The target is a response regulator receiver domain-containing protein from Arenibacter.

Target sequence: MNHKNVLVVENSILDAILIKEAFNHKGIPCNVHLAQSGKEAMDFFKEQGLTLFSNSLDLVLINEELTQVGEVDLIASIKEKAATMVPIIVLTDTKDQSQQSQAPGANSYLAKPLEVTDFVNMINKVKNYWLEVVC

Starting minibinder sequence: MRAVQRRFREVVRIRELFDIVRRSPDAEDRDFVIRIIRRLSKVASDSDDEEDAELFAFLREIVRDVDRRRRRRRR

The two are predicted to dock like this:
């Protein structure tokens, strides 16, 4: 069984590490790549996209704050570069009306829970649905 | 303003991680959280940001205390 490749674009290093550790705690093995900015994510595609991620990216999680890189829509860029239809999940820091965010290429929007255990549980549900059921 | 909210949430989450290490009866939960704290401590040692430096000095003390407790609990 192949490792799943996951890209996480998140400017909070604490949250990025929580997500990475949750993906690798149990279940399907995942290669989790962390980018702390939209620019880092785009640079990663420039360096890796010819060999790895354009053909084997299985899931993307993006902090809503990082979906615009200057005038560039990061979600659109990822979808153009990925060889397959990759699910894209947008994470938000607020729950109020922030769910009206527009990321038209996203498959789902999820508010990051404040408490660590809830956050980890949310990531486990994302993993189960998009990597274990849909595959 | 968003940077301030992000820092606040980070502080809250770090306190929870520390509480899990000190109080959780589940060794698997404690080990999971210890891995997270160690990774954060490594990132803190590499950071040039002064606000990160203060936060991560606190994290280094937590990691040091956790390692001390684990050596005493080995049996």
């Amino acid at each position: 069984m192949n490792h799943k490749n996951v890209l996480v674009v998140e400017n909070s290093i604490l949250d990025a590490i929580l997500i990475k550790e949750a993906f690798n705690h149990k279940g399907i093995p995942c290669n989790v790549h962390l980018a702390q900015s939209g620019k880092e994510a785009m640079d990663f595609f420039k360096e890796q996209g010819l060999t790895l991620f354009s053909n084997s990216l299985d899931l993307v999680l993006i902090n809503e704050e990082l979906t615009q890189v200057g005038e560039v829509d990061l979600i659109a860029s990822i979808k153009e570069k990925a060889a397959t239809m990759v699910p894209i999940i947008v994470l938000t820091d607020t729950k109020d009306q922030s769910q009206q965010s527009q990321a038209p290429g996203a498959n789902s929007y999820l508010a990051k829970p404040l408490e660590v255990t809830d956050f980890v549980n949310m990531i486990n549900k994302v993993k189960n649905y998009w990597l274990e059921v849909v595959c | 303003m968003r940077a301030v909210q992000r820092r606040f949430r980070e502080v809250v989450r770090i306190r929870e991680l520390f509480d899990i290490v000190r109080r959780s009866p589940d060794a698997e939960d404690r080990d999971f959280v210890i891995r997270i704290i160690r990774r954060l401590s490594k990132v803190a040692s590499d950071s040039d940001d002064e606000e990160d430096a203060e936060l991560f000095a606190f994290l280094r003390e937590i990691v040091r205390d956790v390692d001390r407790r684990r050596r005493r609990r080995r049996r």

All structures and outcomes here are computed predictions rather than measurements, so real binding may differ.

## Design 1: E16P

What E16P does, basically, is reduce predicted binding. In the binder's first helix, E16 rests against target E115 and V116 and hydrogen-bonds to the V116 backbone. Proline only grazes E115, and binder R6, R9 and V12 lose packing too, suggesting that proline disturbs the helix. The starting sequence remains the template, the best design so far.

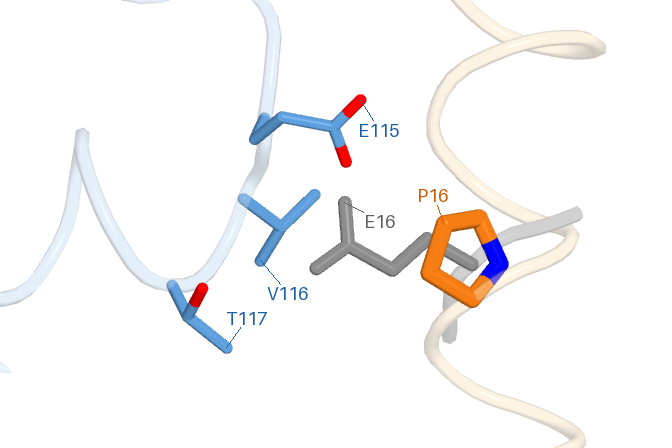
E16P beside target E115, V116 and T117, with the old side chain gray, the new one orange and target residues blue. These views use one predicted model apiece and draw its polar contacts as dashes; the description keeps to bonds found in a majority of the models.

## Design 2: R9Q, E10I, E16M, E28N

When R9Q, E10I, E16M and E28N enter the template, predicted binding weakens. The binder loses R9's salt bridge to target D93 and E10's hydrogen bond to target S12. M16 offers only packing, against target L114 and E115, while position 28 still just brushes target H25. Lost polar contacts may be responsible, but no swap is isolated, and none is kept.

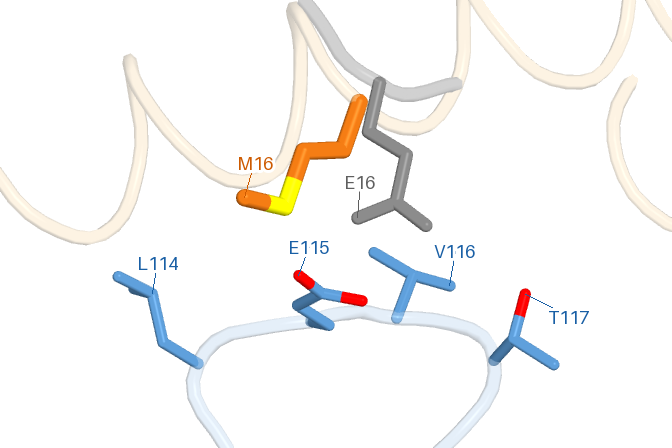
E16M beside target L114, E115, V116 and T117.

## Design 3: L17P, V43I

Against the template, the L17P and V43I variant loses heavily on predicted affinity. Binder L17 ordinarily meets target V116, and binder V43 meets target I13, but this variant cannot be placed reliably. Proline lacks the backbone NH that a helix uses, making it the likelier culprit.

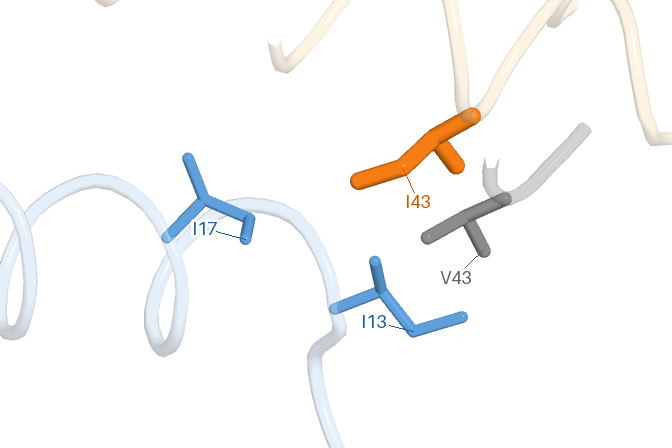
V43I near target I13 and I17.

## Design 4: E16D, R39H, L40F, F56W

If E16D, R39H, L40F and F56W are tested together, they are expected to come out about level with the template. D16 keeps the hydrogen bond to target V116. In the second helix, H39 replaces a salt bridge to target E21 with a hydrogen bond, and F40 retains target I13 and I17 but loses L14. W56 has no lasting contact. Much of the chemistry survives, which may explain the tie, and the template stays.

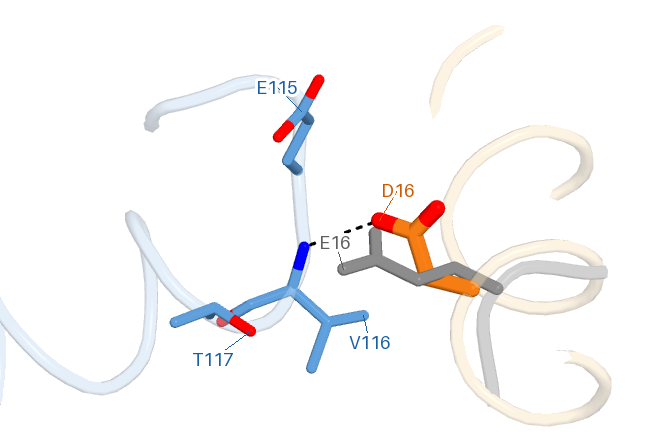
E16D alongside target E115, V116 and T117.

## Design 5: E16M, L17S

All told, the E16M and L17S variant is predicted to bind far more weakly, and no dependable complex emerges. Both original residues lie against target V116. Small, polar serine is a poor substitute for leucine on that hydrophobic surface, although methionine may share the blame.

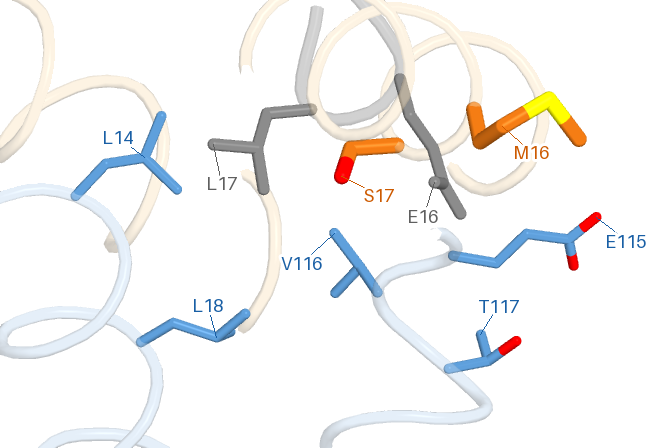
E16M and L17S with target L14, L18, E115, V116 and T117.

## Design 6: R9W, R13L, R35Y, F56M

With R9W, R13L, R35Y and F56M, the binder is predicted to rank far below the template. The three arginines form salt bridges to target D93, D15 and E21, respectively, while F56 only skims target I13. The variant has no trustworthy placement, plausibly because it withdraws three positive charges from an acidic surface.

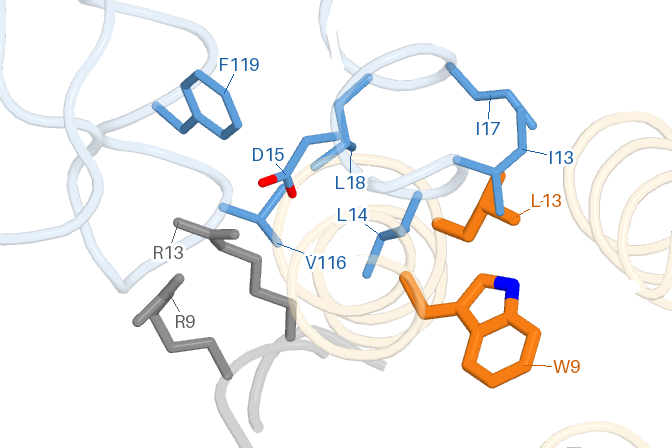
R13L and R9W laid onto the template's pose, near target residues including L14, D15, V116 and F119.

## Design 7: I62G

What I62G does is boost predicted binding greatly. Position 62 lies in the binder's third helix, where neither isoleucine nor glycine touches the target consistently, so the contacts do not explain the gain. Glycine usually destabilizes helices, which makes this a poor basis for a general rule. This design becomes the template.

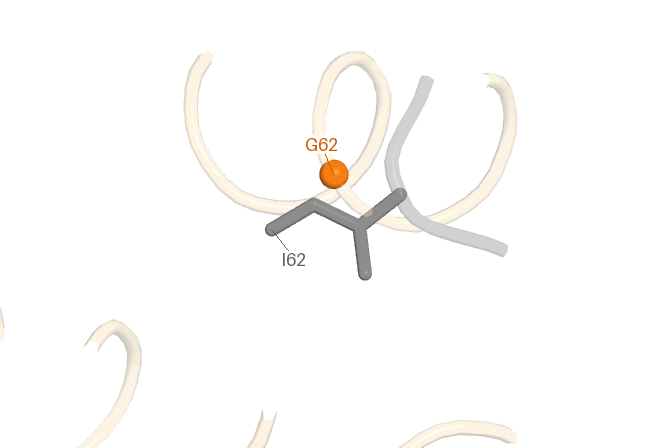
I62G, with no target residue close enough to draw.

## Design 8: M1S, L40T

When M1S and L40T are introduced, modelled binding improves. Position 1 has no stable target contact either way. At position 40, leucine touches target L14 and I17, whereas the smaller threonine touches I13 and L14. Binder I14 gains packing with target L14 as binder E10 and R13 lose it, and binder D52 reaches target I13. The helices may settle better on this hydrophobic patch, though neither swap is tested alone. Both carry forward.

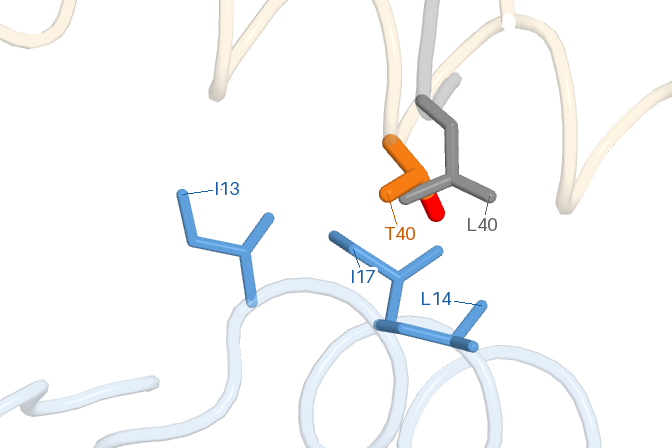
L40T beside target I13, L14 and I17.

## Design 9: R13Y, D31R

Against the template, the R13Y and D31R variant wins on predicted affinity. Binder R13 pairs with target D15 but sits near the like charge of target K112. Tyrosine keeps a hydrogen bond to the target's P113 backbone and spreads across its L14, L18, P113, L114, E115, V116 and F119. Meanwhile, binder R9 takes over the D15 salt bridge.

An aromatic ring seems to suit this largely hydrophobic site. R31 makes no steady contact, but a contribution from it cannot be excluded. Both swaps join the template.

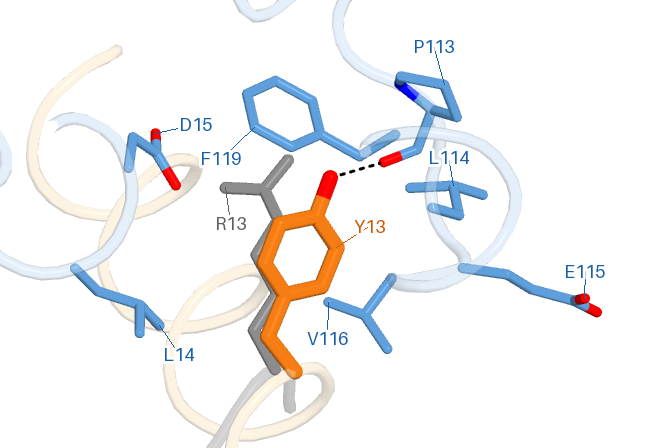
R13Y among target L14, D15, P113, L114, E115, V116 and F119.

## Design 10: R6E, R35E

If R6E and R35E are tested, the pair is expected to fall far behind the template. Binder R6 pairs with target E65, and binder R35 with target E21. Reversing both charges would set acid against acid on two helices, a likely reason that no convincing complex is found.

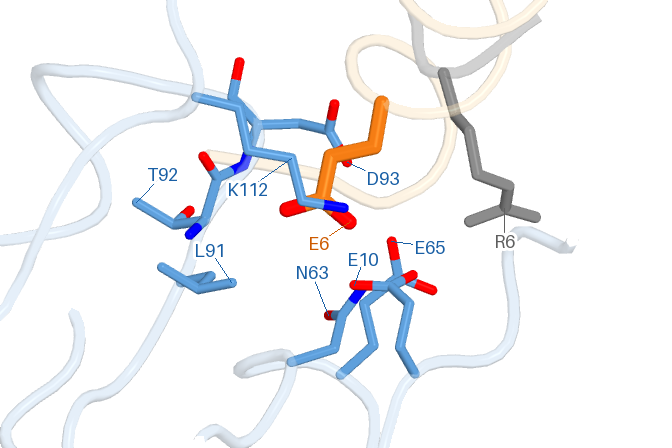
R6E laid onto the template's pose, near target residues including E65, D93 and K112.

## Design 11: R9D

All told, R9D makes predicted binding much weaker. Binder R9 now bridges target D15 and D93, and with aspartate there, the binder's placement becomes uncertain. Target K112 is nearby, but a short acidic side chain probably gains less from it than it loses facing two acids. Here the effect traces to a single position.

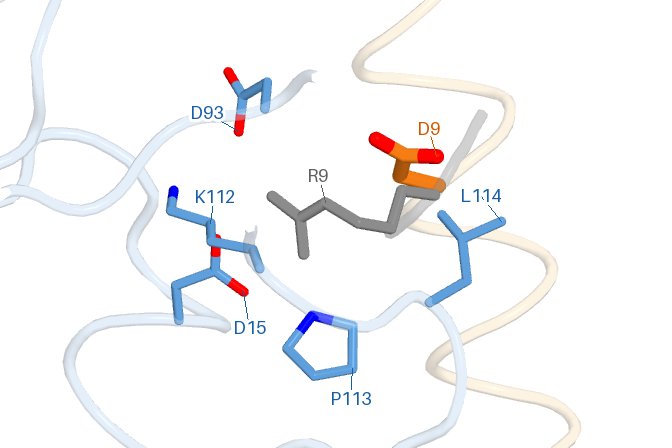
R9D near target D15, D93, K112, P113 and L114.

## Design 12: E16Q, I36V, F56L, F58T

With E16Q, I36V, F56L and F58T, the binder ranks above the template in predicted affinity. Glutamine removes a negative charge beside target E115 and hydrogen-bonds to that residue instead. It also keeps the bond to the target's V116 backbone and adds one at L114. V36 retains target L18 and E21 and adds I17, while L56 and T58 make no persistent contact. Relieved repulsion is a plausible explanation, but the credit belongs to the group, and all four carry forward.

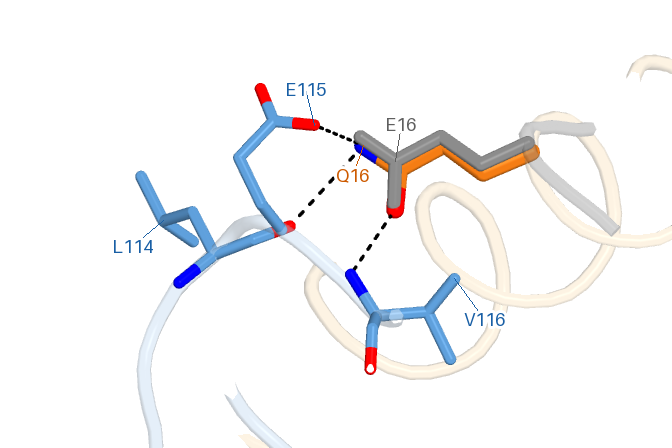
E16Q beside target L114, E115 and V116.

## Design 13: R9Y, T40W

What R9Y and T40W do is sharply reduce predicted binding. Y9 touches target D93 and L114 and hydrogen-bonds to the D93 backbone, but both of arginine's salt bridges disappear. Bulky W40 keeps target I13 and trades L14 for I17, while binder Y13 also loses L14. The missing charge is a reasonable suspect, with altered packing possibly adding to the cost.

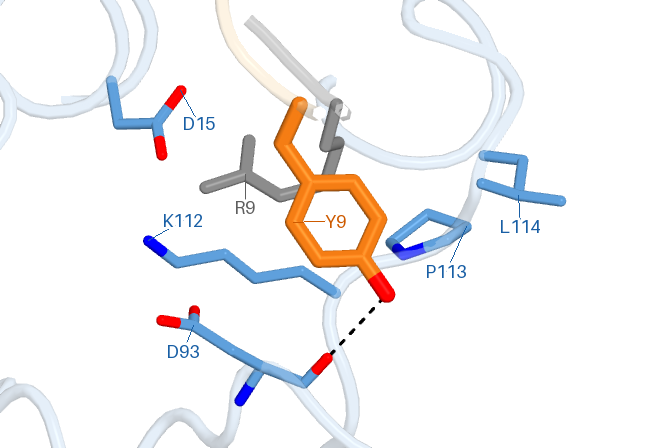
R9Y with target D15, D93, K112, P113 and L114.

## Design 14: L17P, R35P

When L17P and R35P enter the template, computed binding drops steeply, leaving no reliable bound arrangement. The swaps remove the leucine that covers target V116 and an arginine that pairs with target E21. They also put proline into both main contact helices, so the backbone probably suffers as well.

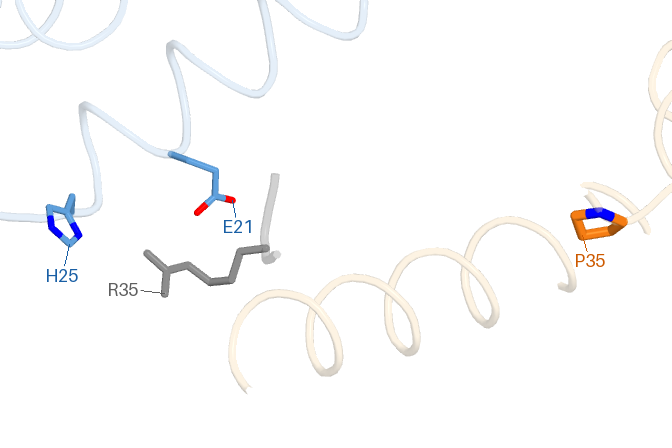
R35P laid onto the template's pose, near target E21 and H25.

## Design 15: Q16T

Against the template, Q16T roughly ties on predicted affinity and is not adopted. Threonine still touches target V116 but loses glutamine's hydrogen bonds, and binder R6 loses its salt bridge to target E65. Those bonds therefore look dispensable here. Like glutamine, threonine avoids placing a negative charge beside target E115.

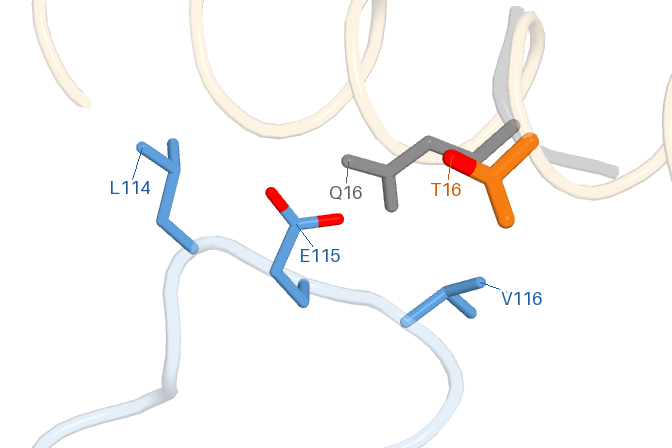
Q16T alongside target L114, E115 and V116.

## Design 16: D52N

If D52N is tested, it is expected to finish about level with the template, which stays unchanged. Aspartate and asparagine both lean on target I13 from the binder's third helix. Their shapes are similar, so this contact appears indifferent to charge.

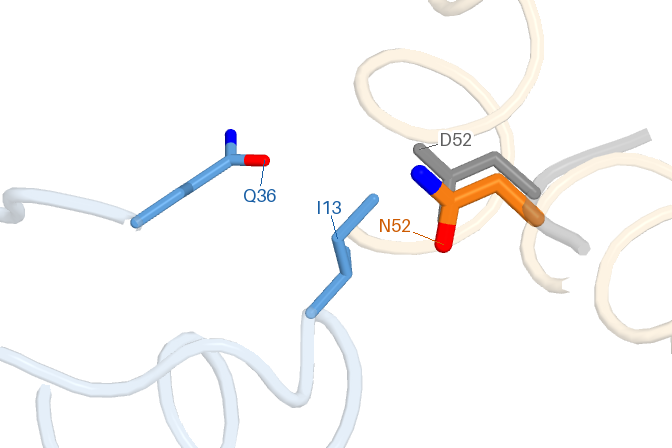
D52N near target I13 and Q36.

## What the predictions favor

The best overall is design 12, predicted to bind far better than the start. It carries M1S, R13Y, E16Q, D31R, I36V, L40T, F56L, F58T and I62G.

Final sequence: SRAVQRRFREVVYIRQLFDIVRRSPDAEDRRFVIRVIRRTSKVASDSDDEEDAELLATLREGVRDVDRRRRRRRR

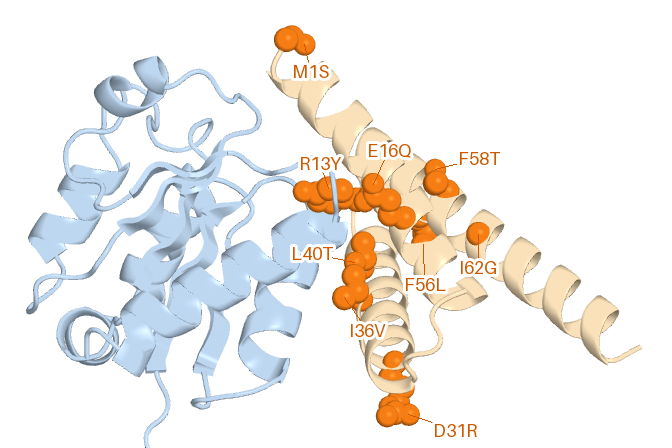
The whole final complex, with the target pale blue, the binder pale orange and side chains that differ from the start as orange spheres.

The predictions favor positive charges facing the target's acids. The clearest case is binder R9, between target D15 and D93. Binder R2 and R6 pair with target E64 and E65, and binder R35 and R39 with target E21, though their individual value is untested.

On the hydrophobic surface, the favored binder has aromatic Y13 against target L14, L18, V116 and F119, and L17 against target V116. Its second helix lays F32 against target A22, H25 and V120, with compact V36, T40 and V43 along the target's I13 to L18 stretch. Binder position 16 accepts neutral, polar glutamine or threonine, and glycine is favored at 62 for reasons the contacts leave open.

The predictions argue against proline in the contact helices and against acids replacing the arginines that face target acids. Less certainly, because these swaps come in groups, they also discourage an uncharged residue at binder position 9, serine at 17 and tryptophan at 40.